# Shaping a nanobody against a Shewanella chaperone

The target is a Shewanella protein annotated as a bacterial type II secretion system chaperone (Type_III_yscG), possibly a single domain of it.

Target sequence: MKIETKKLLAELAMIAIGQHQYSQAESIAASLSSDSQFTEIVASIRSLSLMNRGQYQAALDLLEPLALEHQDLICFTVLCADELGLATKLDFWLAKAAQSSSQSLQAFATSYQAP

Starting nanobody: EVQLVESGGGVVQPGGSLRLSCAASGFIISSRAMYWYRQAAGIERELIASIRRSGRTLYVDSVKGRFTISRDNSENTMYLQMNSLRAEDTGLYYCAKADTLVYIGGLVYDDLDYWGQGTLVTVSS

Predicted structure:
Amino acid sequence: MKIETKKLLAELAMIAIGQHQYSQAESIAASLSSDSQFTEIVASIRSLSLMNRGQYQAALDLLEPLALEHQDLICFTVLCADELGLATKLDFWLAKAAQSSSQSLQAFATSYQAP
Amino acid sequence: EVQLVESGGGVVQPGGSLRLSCAASGFIISSRAMYWYRQAAGIERELIASIRRSGRTLYVDSVKGRFTISRDNSENTMYLQMNSLRAEDTGLYYCAKADTLVYIGGLVYDDLDYWGQGTLVTVSS
């Protein structure tokens, strides 16, 4: 499968999650999971799917081994830690977001406030 | 059926205060992230503030320190306390309910599925 087709499938998986079609999104993630170039986007698809089904702990367990090497996953970890009430983990991942090279991720971390 | 009804808008002088309400029905207000947006004439709606399911609040820089978002779960109502109002705060204020999480450009966002009709705030001398 060509890399351009794999990128299109990843976009379709995200659309499927937005339409509550989680089994279709997982089928796509599974087809991409053998390609190490897609490790980050597969984790993104699976985490987004789990989070939309309220399974925040399962999403966080998937994310934490990867998020230090894949900064685009940090936004997911922050949201999961917040939903789970895990204050220490939330503070840790917000600090990582603030230290990242991504200006949008830095802005996300800066705008985040305690209730 | 889901409904959001804003109230509390009015005419106020610069430096004044208003408290907006967003009464929710058809869902438990603490079960979803909730948002306040405003729209000045001829401009796109702009984010003002949000409150997460956890109760954690987020504000845009232009309103930090002046506006406070809160909710009362027993009343199923969200509030926006607006202090030190300025002419540029004039606009139609909407509350909105989150539905699904979406992933765009490396960040996760709430997709907003229901909006109130809005309540008008006019700040004039």

The site is mostly helical. It offers nonpolar side chains such as M14, M51, F76 and L79, polar groups on N52 and Y56, and the acidic pair D82 and E83. Numbering runs sequentially along each chain and follows no antibody scheme.

None of these nanobodies has been made or tested; all structures and binding effects are computed. Each step alters the current lead, the best design so far, and only improvements carry forward.

## The CDR2 turn and early CDR3

Binder G55, in CDR2, has no steady target contact. Which is predicted to bind more tightly, the G55V variant or the starting design?

The starting design. Valine gains no steady contact, and binder S54 loses its hydrogen bond to target D82. The turn may need glycine's flexibility.

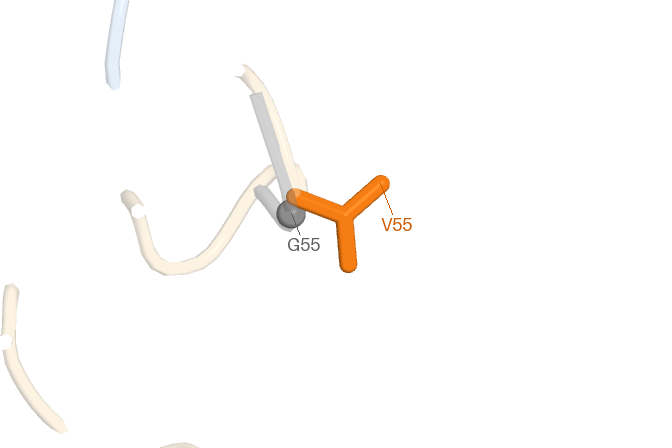
G55V, with the old binder laid onto the new pose, old residue gray and new orange; target residues, blue in other close-ups, are too distant to draw. In every panel, a dashed line is a polar contact in that particular model; the text goes by what most predictions agree on, which may be fewer bonds.

Binder T100, in CDR3, grazes target G18, H20 and N52. Is the predicted effect of T100F on affinity positive, negative or null?

Negative. Phenylalanine packs against those same residues, so the contacts alone do not explain the loss. A rigid ring may fit awkwardly here.

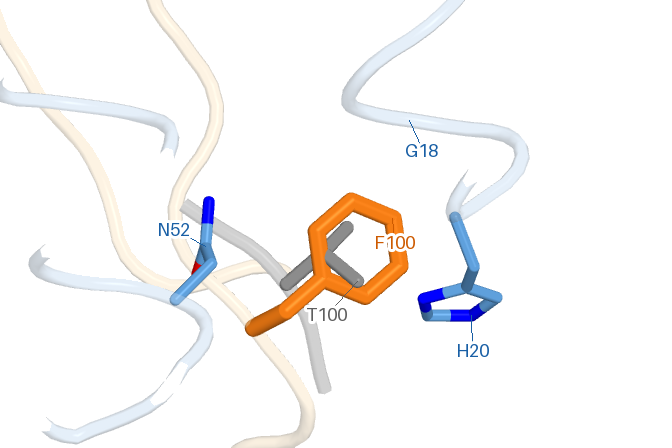
T100F beside target G18, H20 and N52.

Binder L101 rests on target M51, and its backbone hydrogen-bonds to target N52. Should we worry that L101I will wreck binding?

No, binding is predicted to improve, and this becomes the current lead. Isoleucine keeps those contacts and adds target L48, Y56 and L79, suggesting that its shape better suits this largely nonpolar patch. CDR2's contacts also rearrange.

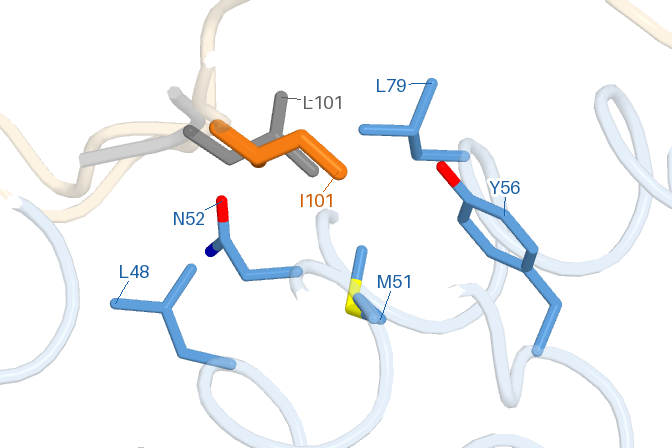
L101I among target L48, M51, N52, Y56 and L79.

## CDR2 and its flank

Binder L58 now only brushes target Y112. Which should bind more tightly, the L58N variant or the current lead?

The current lead. Asparagine skims target Y112 and Q113, a difference too small to explain the result.

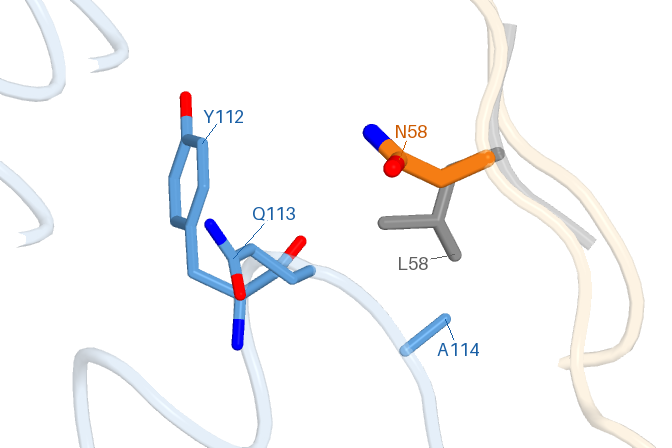
L58N near target Y112, Q113 and A114.

Binder Y59 lightly touches target A114 and P115. Is the computed effect of Y59L on affinity positive, negative or null?

About null, so tyrosine stays. Leucine has no steady target contact, suggesting that those light touches contribute little.

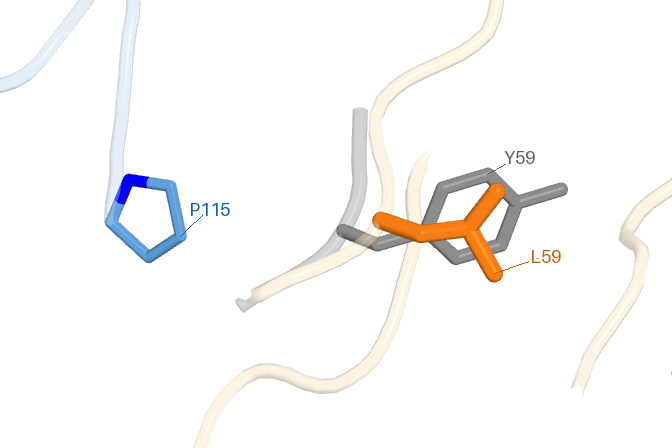
Y59L near target P115.

Binder R53 lies against target Y56 and E83, with a backbone hydrogen bond to E83. Is R53Y cause for concern?

Yes, predicted binding worsens sharply. Tyrosine retains the Y56 contact and backbone bond but stops packing against E83, while binder R52 and S54 lose contacts with target D82. This acidic patch probably prefers a flexible, positive side chain.

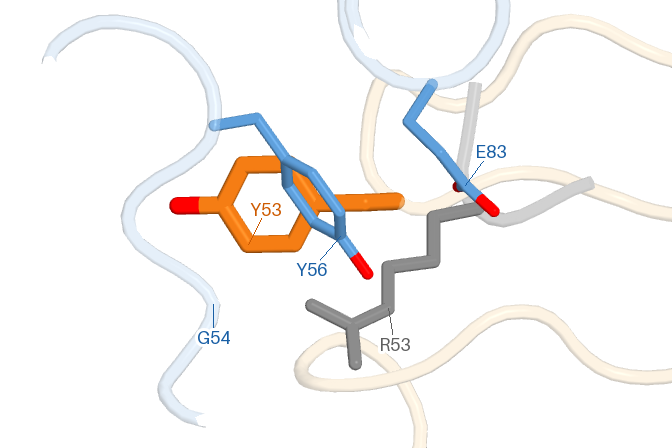
R53Y with target G54, Y56 and E83.

## CDR3 across the helices

Binder G106 just reaches target D72 and C75. Between G106L and the current lead, which has the tighter modelled binding?

The current lead. Leucine makes the same faint contacts, which leaves the loss unexplained, though the loop may favor glycine's backbone freedom.

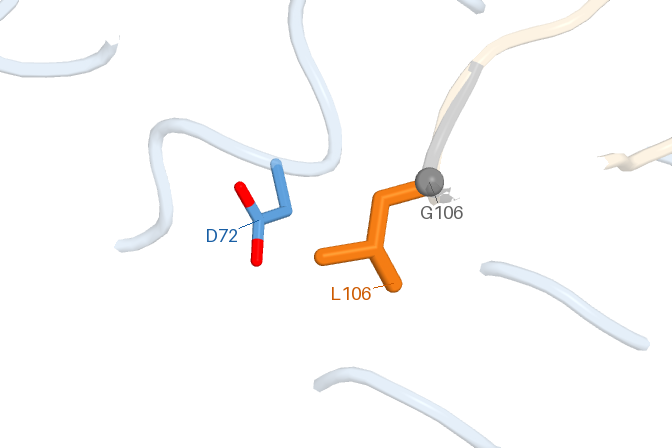
G106L near target D72.

Binder I101 nestles against target L48, M51, Y56 and L79. Does I101R raise predicted affinity, lower it or leave it alone?

It lowers it greatly. Arginine forms a hydrogen bond to target Y56 and a salt bridge to E83, but the nonpolar packing disappears, as do binder R52's salt bridges. The new polar bonds apparently cannot repay those losses.

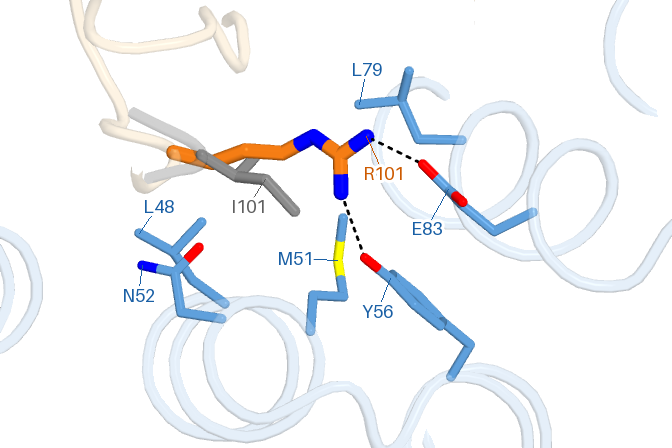
I101R among target L48, M51, N52, Y56, L79 and E83.

Binder T100 still grazes target G18, H20 and N52, while binder I101 covers the patch around target M51. Should we fear making T100M and I101Y together?

No, the pair is expected to strengthen binding, and both enter the current lead. Methionine packs where threonine only grazed. Tyrosine lies against target M51, N52 and Y56, keeps the backbone bond to N52, and hydrogen-bonds to Y56 and E83. Flexible packing beside a ring with a polar tip may suit this surface, but neither change can be credited alone.

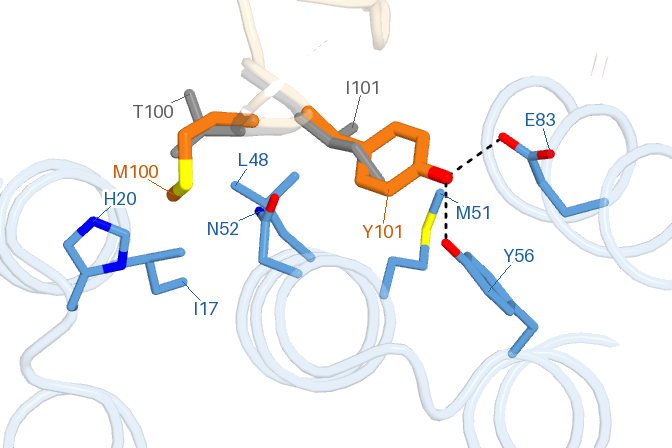
T100M and I101Y with target I17, H20, L48, M51, N52, Y56 and E83.

Binder D99 makes no lasting contact with the target. Which should hold on more tightly, the D99S variant or the current lead?

The current lead. Serine makes none either, yet binder R53 rearranges its contacts with target Y56 and E83. Aspartate may help indirectly by organizing the loops.

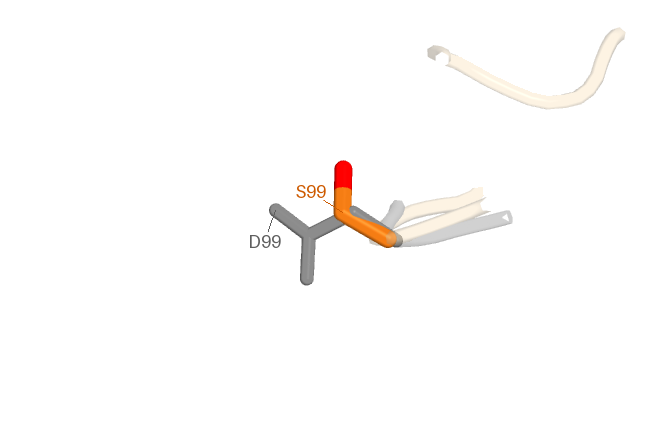
D99S, with no target residue near enough to draw.

Binder Y103 sits against target M14, I41 and F76. Is Y103H positive, negative or neutral for predicted affinity?

Strongly negative. Histidine holds no steady contact, and the nanobody shifts on the target. The smaller, more polar ring probably cannot anchor this hydrophobic patch.

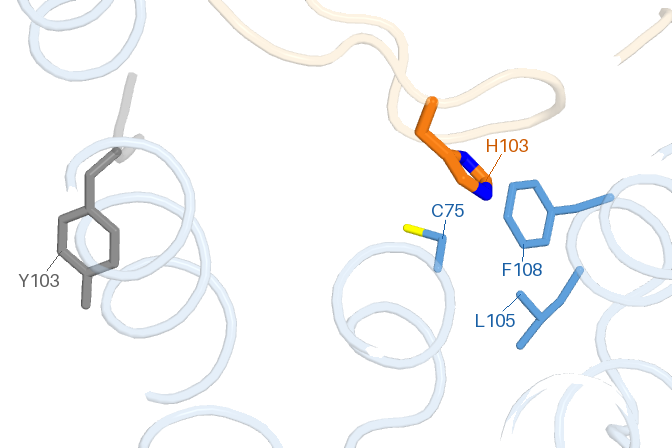
Y103H, with the old binder laid onto the new pose, near target C75, L105 and F108.

Binder Y101 hydrogen-bonds to target Y56 and E83, and binder Y103 covers target M14, I41 and F76. Might Y101L with Y103L spoil binding?

Yes, modelled binding is far weaker. L101 keeps only its packing on target M51 and backbone bond to N52, while L103 reaches target M14 and F76 but not I41. Leucine seems to lack the reach of the rings, though the loss cannot be divided between the changes.

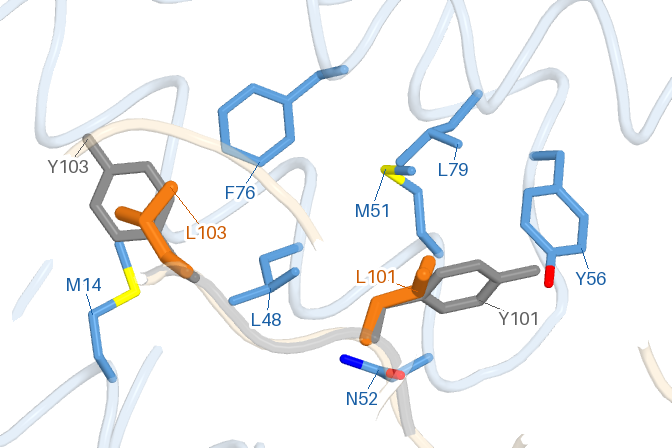
Y101L and Y103L with target M14, L48, M51, N52, Y56, F76 and L79.

Binder L107 presses on target C75, S104, L105 and F108. Which is predicted to bind more tightly, the L107G variant or the current lead?

The L107G variant, which takes over as lead. Glycine only brushes C75 and F108, but binder Y103 now packs against target C75, and binder Y109 against target F108. Removing the side chain may let these rings settle closer.

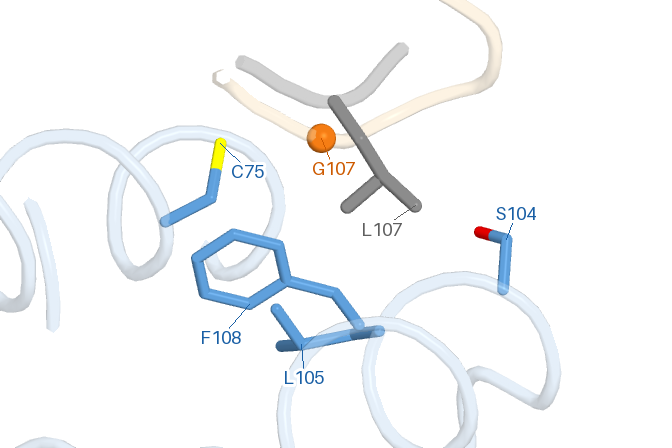
L107G beside target C75, S104, L105 and F108.

## The acidic patch and the target's tail

Binder S54 touches target E83 and hydrogen-bonds to the backbone of D82. Does S54N help predicted affinity, hurt it or do nothing?

It hurts. Asparagine keeps the bond but loses the E83 packing, and binder R53 loses its hydrogen bonds with E83. The larger side chain may crowd the turn.

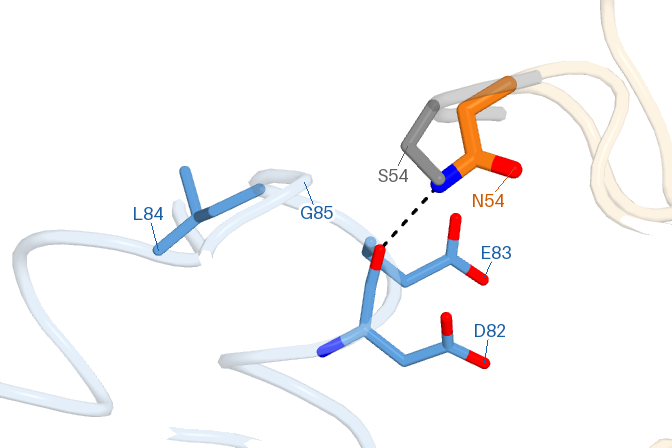
S54N with target D82, E83, L84 and G85.

Binder R56 lies along target D82 and L90, forming a salt bridge with D82. Should R56I worry us?

Yes, computed binding falls steeply. Isoleucine merely skims target L90 and Y112. Binder R52 and R53 gain salt bridges, but these apparently cannot replace the reach and charge of R56.

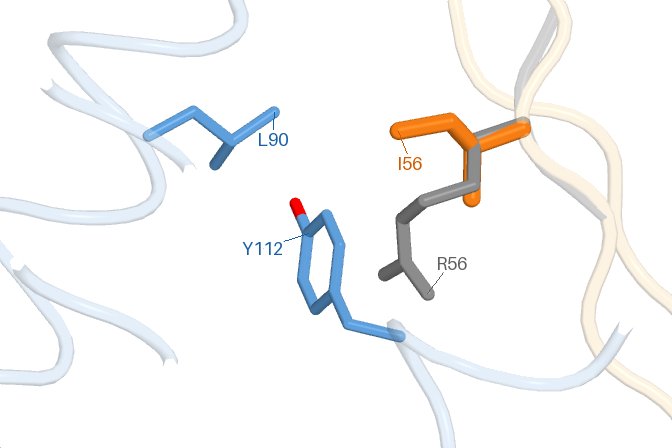
R56I, with the old binder laid onto the new pose, near target L90 and Y112.

Binder L58 now rests on target P115. Which should bind more tightly, the L58D variant or the current lead?

Neither; they are predicted to be about equal, so leucine stays. Aspartate also rests on P115, suggesting that this contact does not require a hydrophobic side chain.

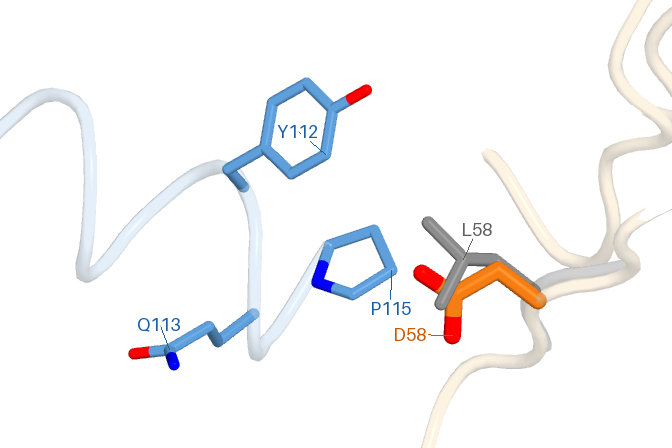
L58D near target Y112, Q113 and P115.

## The whole interface

The best design carries T100M, L101Y and L107G relative to the start. It is predicted to bind far better, and its interface is modelled with confidence.

Final nanobody: EVQLVESGGGVVQPGGSLRLSCAASGFIISSRAMYWYRQAAGIERELIASIRRSGRTLYVDSVKGRFTISRDNSENTMYLQMNSLRAEDTGLYYCAKADMYVYIGGGVYDDLDYWGQGTLVTVSS

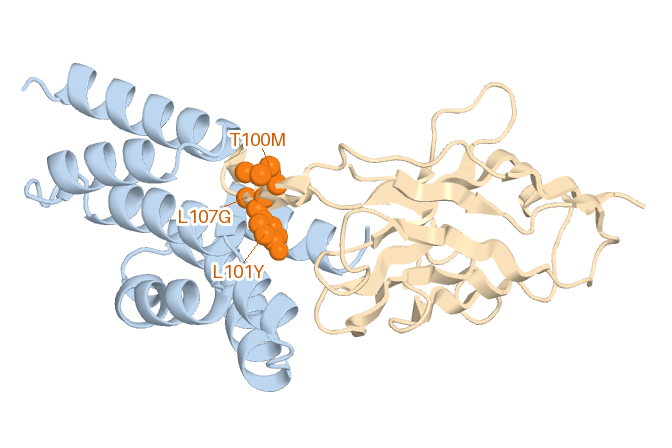
The final complex, with the target pale blue, the binder pale orange and side chains that differ from the start as orange spheres.

In CDR3, the predictions favor aromatic packing across the helices. Binder Y103 covers target M14, C75 and F76, while binder Y101 combines packing around target M51 with hydrogen bonds to Y56 and E83. Binder M100 is favored together with Y101. Glycine is preferred to leucine at binder positions 106 and 107, beside the packing supplied by V108 and Y109.

In CDR2, they favor arginines at binder positions 53 and 56, facing target D82 and E83, with small S54 and G55 between them. Binder positions 58 and 59 tolerate some substitutions, though not asparagine at 58.

The predictions argue against replacing those arginines or binder D99, shrinking Y103, and placing phenylalanine at 100 or arginine at 101. Extra contact by one side chain is an unreliable guide, so judge each change by what happens to its neighbors as well.